The target is a winged helix domain-containing homologous-pairing protein 2 from Candida: MPSTKHTQCSEDVRTIIRDYMKSQYRPYSTNDILLNLHNQVPKQRLSVGLTTLVESNELIVKVVGKTSYYCYRALVPECANSDADLLEKIPLMEKEMKGLEQETNDLIEALKNARTALSNEELVQRLNEAKEEIEALTNLQKSSSHELTHSTEMAQQISHLSRIHKQYKEYNILESIGIEESEVKKYL

The starting design is a 67-residue minibinder: SLIEEANEKLAKLRKMNPKLVAAKLEYVILGGLPDEEAEQVIAEYDEQQAKADKMEDEINELEEEEN

The binder's two helices lie along a helical stretch of the target from L86 to R115, where nonpolar side chains such as I90, M97, L107 and L111 sit among charged ones. They also reach the target's Y25–P27 loop and strand residues K62, V64 and Y69. All structures and binding effects here are computed, with no experimental measurements. Each round mutates the binder's best design so far, called the parent.

Round 1 makes E26Q/A38F, and predicted binding improves. In the first helix, Q26 trades a salt bridge to target R73 for a hydrogen bond to N81. In the second, A38 touched only target K62, whereas F38 also reaches P27, V64 and Y69. The ring plausibly fills spare room between loop and strands, though the two effects cannot be separated. This becomes the parent.

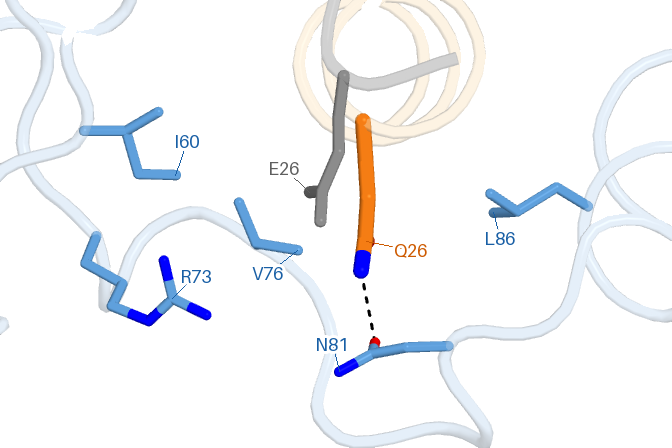
E26Q near target R73, N81 and L86, with the old side chain gray, the new one orange and target residues blue. These views use one predicted model apiece and draw its polar contacts as dashes; only those that persist from model to model count as bonds in the text.

K12L/M16Y/N17F/K19F, in round 2, is predicted to bind worse. Y16 adds hydrogen bonds to target M93 and E96, but L12 and F17 find no new partners, and F19 only grazes the target. Binder E39 and I42 lose their hold on target Y69, which may outweigh the gains. The parent stays.

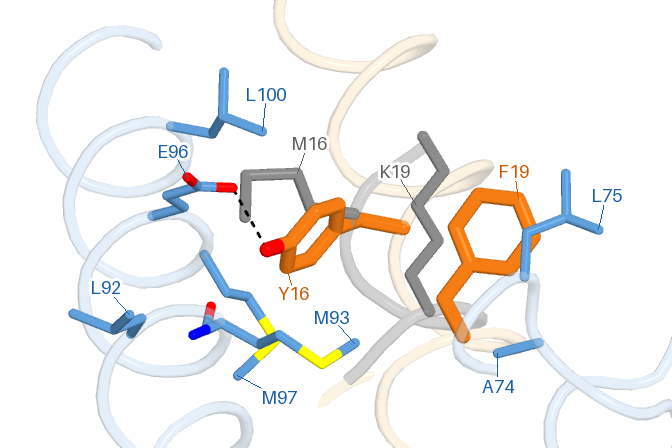
M16Y and K19F beside target M93, E96 and M97.

Round 3 tries A6R/D35P, which the calculation disfavors. R6 extends from target L107 to I108, but puts a charge against nonpolar side chains. P35 touches target V64 and gives up the salt bridge to K62. Either could be costly, and both are dropped.

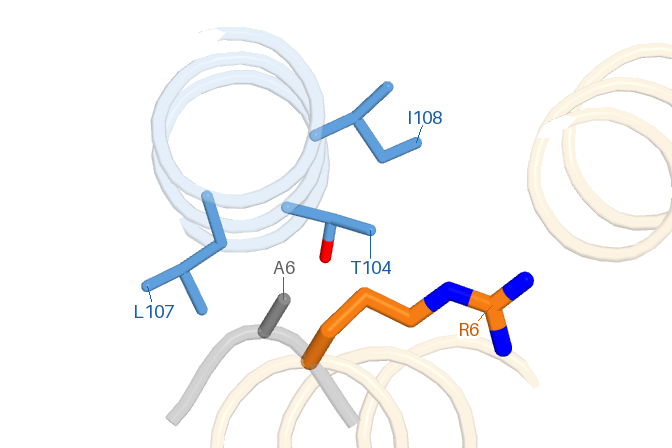
A6R beside target T104, L107 and I108.

With L25Y/F38Y/E39D/D46N in round 4, predicted affinity is lower. Binder Y25 covers more of the target loop, but Y38 touches only R26, abandoning the site F38 filled, perhaps because its hydroxyl fits poorly there. D39 and N46 lose steady contact, and salt bridges to target R26 and K62 disappear. The parent is kept.

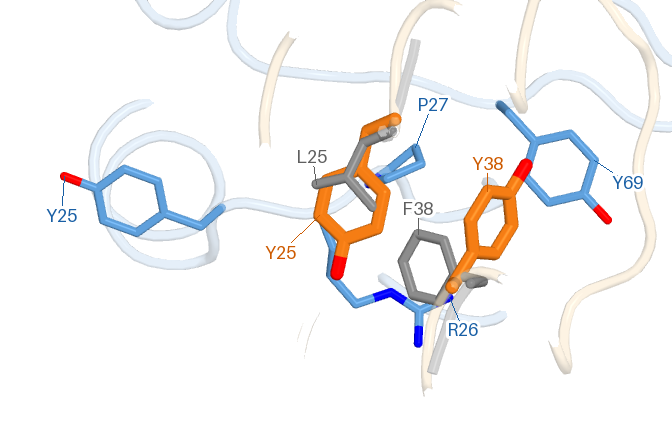
F38Y and L25Y near target Y25, R26, P27 and Y69, with the old binder overlaid on the new pose.

Round 5 introduces A6F/L13A/A23M/E58P, and predicted binding is greatly reduced. M23 gains contacts around target I90, and F6 stays against L107. However, A13 pulls back from target M97 and L100, P58 loses I108 and K112, and the binder shifts. Proline lacks a backbone NH and may disturb the second helix. Nothing is carried forward.

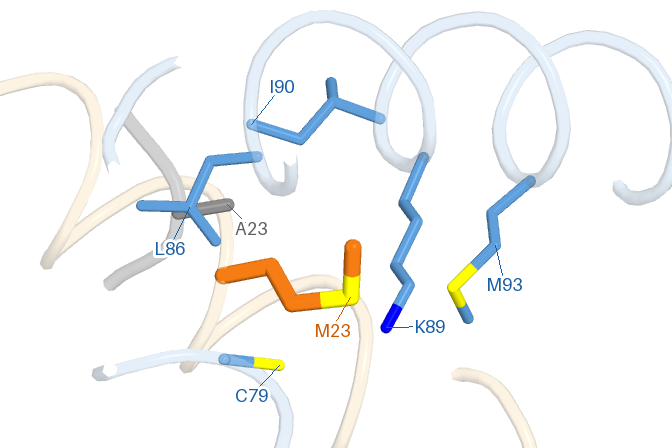
A23M near target L86, K89, I90 and M93, with the old binder overlaid on the new pose.

V21F/A23W/K24V/F38D, in round 6, is strongly disfavored by the calculation. The binder cannot be placed reliably, so its new contacts are unknown. Removing K24's salt bridge to target E94 and replacing the F38 ring with a charge are plausible causes, as is crowding by the new rings. The parent stands.

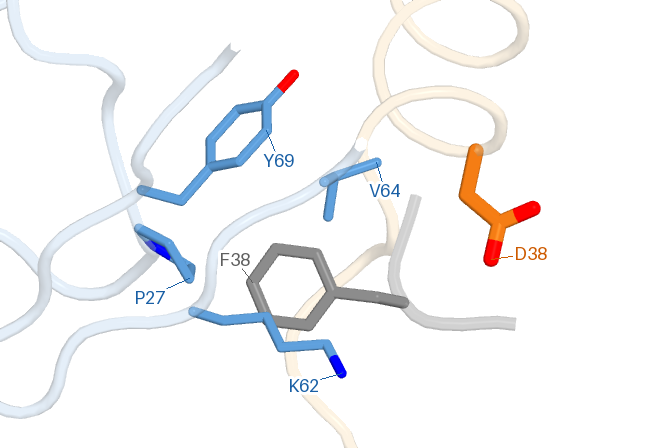
F38D near target P27, K62, V64 and Y69, with the variant overlaid on the earlier design's pose.

In round 7, M16I/L30Q is predicted to improve binding. I16 meets the same target residues as methionine did: M93, E96 and M97. L30 only brushed target D83, while Q30 hydrogen-bonds to it. An amide should suit that acidic neighbor better than leucine does, though this is not tested alone. Both mutations enter the parent.

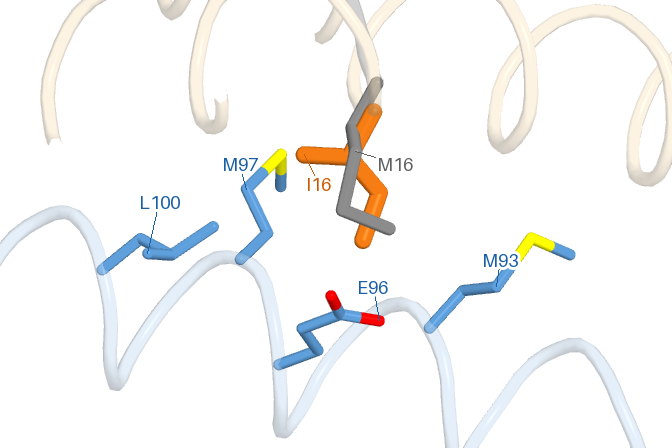
M16I beside target M93, E96, M97 and L100.

Round 8 makes I3L/E39D, and predicted affinity is much lower. L3 nearly loses the contact I3 had with target L111. The shorter D39 gives up target V64 and the hydrogen bond to Y69. Even conservative substitutions seem to matter when they pull a side chain off its partner. Neither is kept.

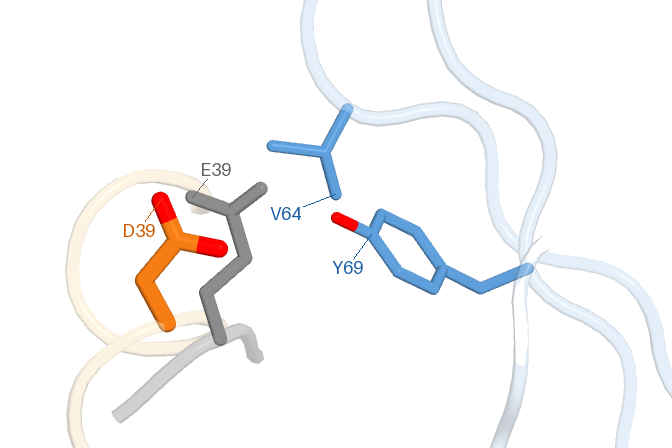
E39D beside target V64 and Y69.

I3K/E5S/L20G/D46E, in round 9, is predicted to impair binding severely. L20 lay among target I90, M93, E94 and M97; glycine leaves that surface almost bare and tends to destabilize helices. S5 still touches target L107, but K3 brings a charge to L111 and E46 loses the salt bridge to R26. These costs may add up, and the parent remains.

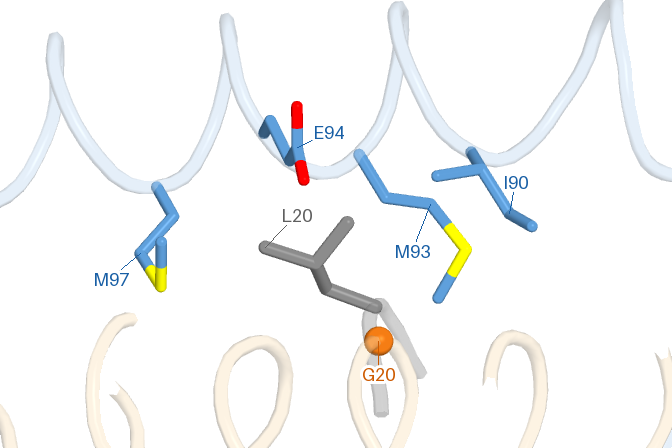
L20G near target I90, M93, E94 and M97.

Round 10 brings K9M/P18N/L33K/E39L, which the calculation favors. M9 exchanges a salt bridge to target E103 for packing across L100, E103, T104 and L107. L39 keeps target V64 and Y69 without a hydrogen bond, suggesting that reach matters more there than polarity. N18 stays beside target Y25, and K33 makes no lasting contact. Broader nonpolar packing is a likely source of the gain. This is the new parent.

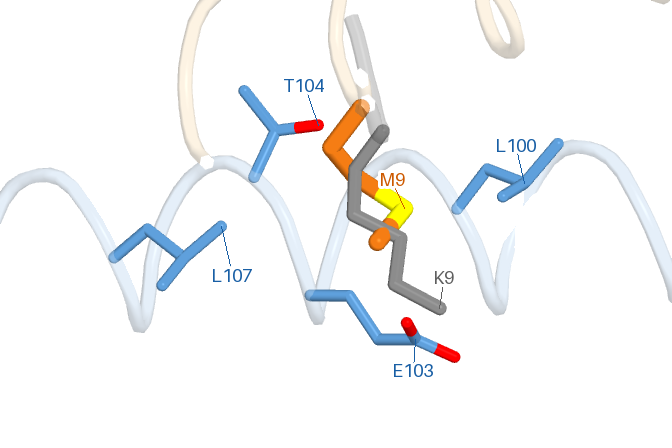
K9M beside target L100, E103, T104 and L107.

For M9W/N17T/D35H/L39H in round 11, predicted binding is far worse. W9 loses target T104, T17 withdraws from M97, and H35 forfeits the salt bridge to K62. H39 keeps its partners but is more polar than leucine. No single cause can be assigned, and the variant is set aside.

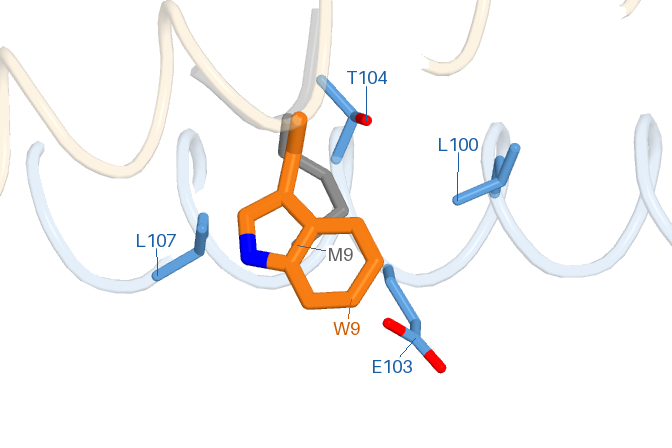
M9W beside target L100, E103, T104 and L107.

Round 12 tests L2T/I16M, leaving predicted binding essentially unchanged. T2 keeps target L111 but loses A110, and M16 matches the contacts of I16. Position 16 appears to accept either residue, so isoleucine may not explain the gain in round 7. The parent is retained.

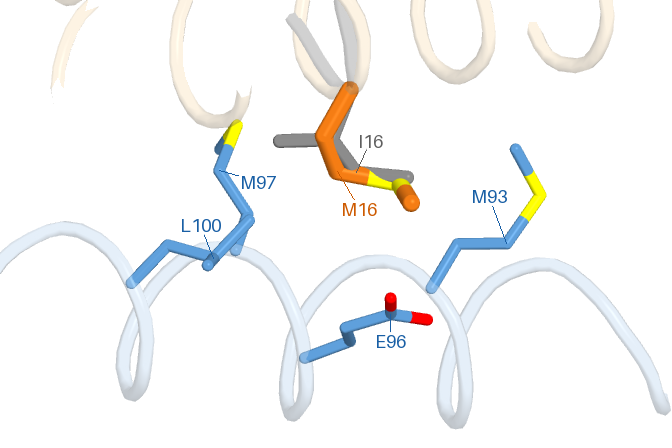
I16M beside target M93, E96, M97 and L100.

L20A/I42L, in round 13, is predicted to bind about as well as the parent, which stays. A20 still touches target M93, and L42 keeps R26, P27 and Y69. A large side chain is evidently not required at position 20, so lost bulk alone is unlikely to explain round 9.

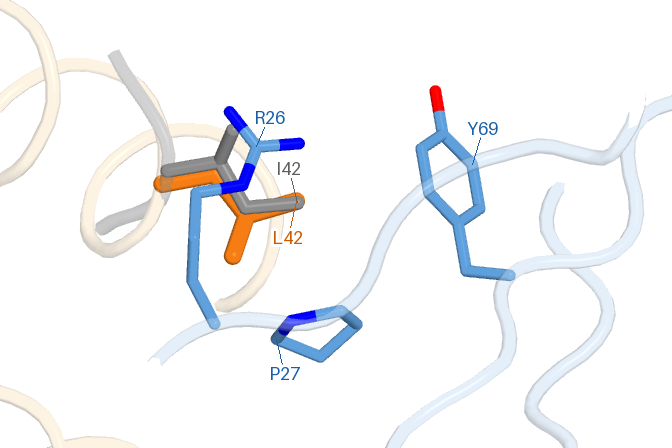
I42L beside target R26, P27 and Y69.

With L13F/L20F in round 14, predicted affinity hardly moves. F13 keeps target M97, L100 and E101, and F20 adds I90 and M97. Binder K24 loses its salt bridge to target E94, possibly offsetting the extra packing. Neither ring is adopted.

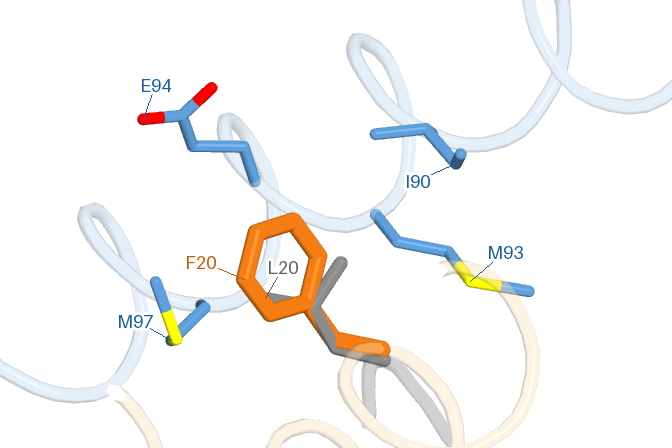
L20F beside target I90, M93, E94 and M97.

Round 15 makes L13V/M55L, again with little change in predicted binding. V13 loses target M97 and L55 loses E101, but binder L20 and Q48 pick up those respective partners, which may compensate. The parent carries on.

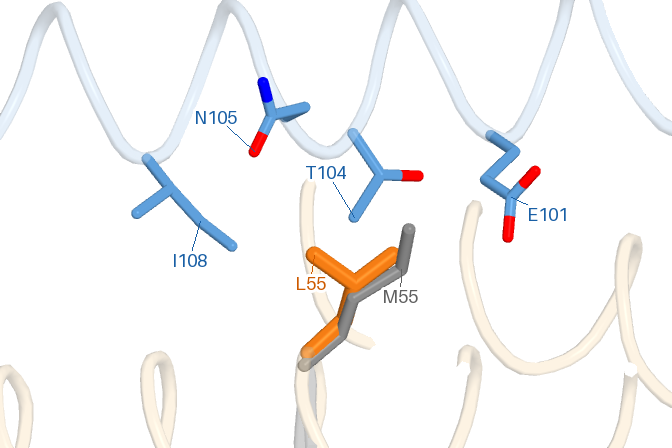
M55L near target E101, T104, N105 and I108.

K19L/E58S, in round 16, is about neutral in the calculation and is not kept. Position 19 only skims target M93 with either residue. S58 retains target I108 without the salt bridge to K112, so that charge pair appears dispensable.

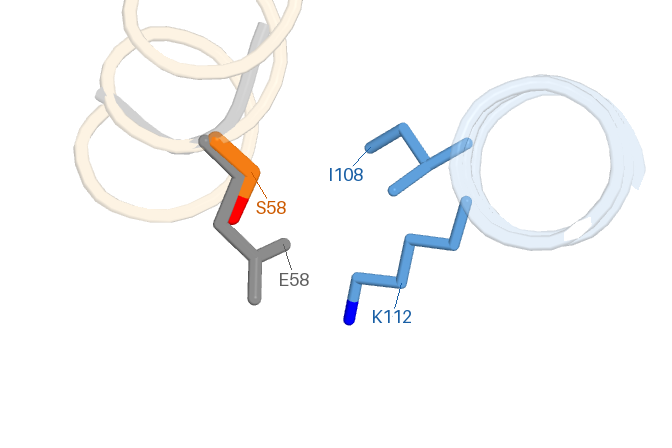
E58S beside target I108 and K112.

Round 17 tries L10M/A23M/K33H/E65L, and predicted affinity stays about level. M10 keeps target T104, H33 only brushes D83, and L65 touches R115 without the former salt bridge. M23 again adds target L86, K89 and M93, with no net benefit. Its tolerance here suggests that other mutations drove the loss in round 5. The parent is unchanged.

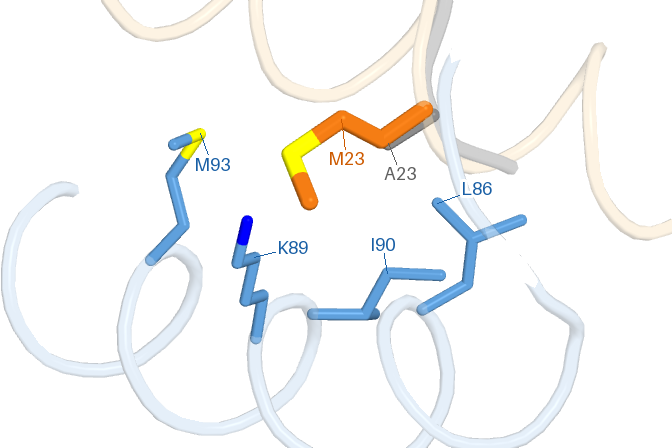
A23M beside target L86, K89, I90 and M93.

The best design overall comes from round 10 and carries K9M/M16I/P18N/E26Q/L30Q/L33K/A38F/E39L. It is predicted to bind far better than the start, with a confidently modelled interface, although the Q30 hydrogen bond does not persist in it. Its sequence is: SLIEEANEMLAKLRKINNKLVAAKLQYVIQGGKPDEEFLQVIAEYDEQQAKADKMEDEINELEEEEN

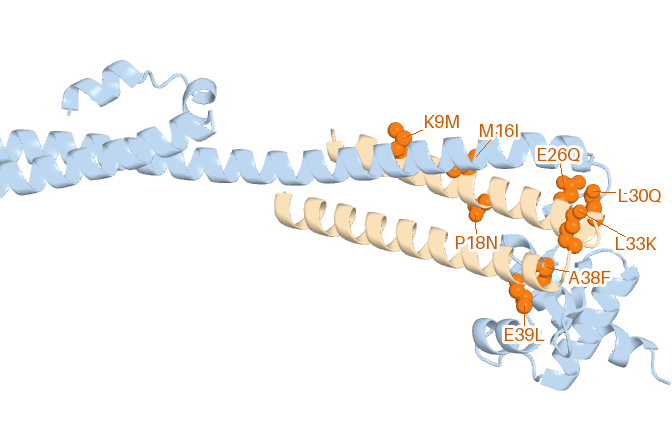
The final complex, with the target pale blue, the binder pale orange and side chains that differ from the start as orange spheres.

The predictions favor a nonpolar face along the target's helical stretch: binder I3 against L111, M9 across L100 to L107, isoleucine or methionine at 16 against M93 and M97, and Y27 against L86, L87 and I90. At the target's loop and strands, they favor phenylalanine at binder position 38, leucine at 39, and isoleucine or leucine at 42. Binder Q26 supplies a hydrogen bond to the backbone of target P77. Binder D35 and D46 seem worth keeping opposite target K62 and R26, while the salt bridges from binder E58 and E65 look optional. Binder positions 13 and 20 accept nonpolar side chains of varied size, and extra bulk brings no evident gain.

The predictions argue against replacing I3 or F38, shortening position 39 to aspartate, putting arginine or phenylalanine at 6, and placing proline or glycine within the helices. Because every round combined mutations, these preferences are inferences about the individual positions.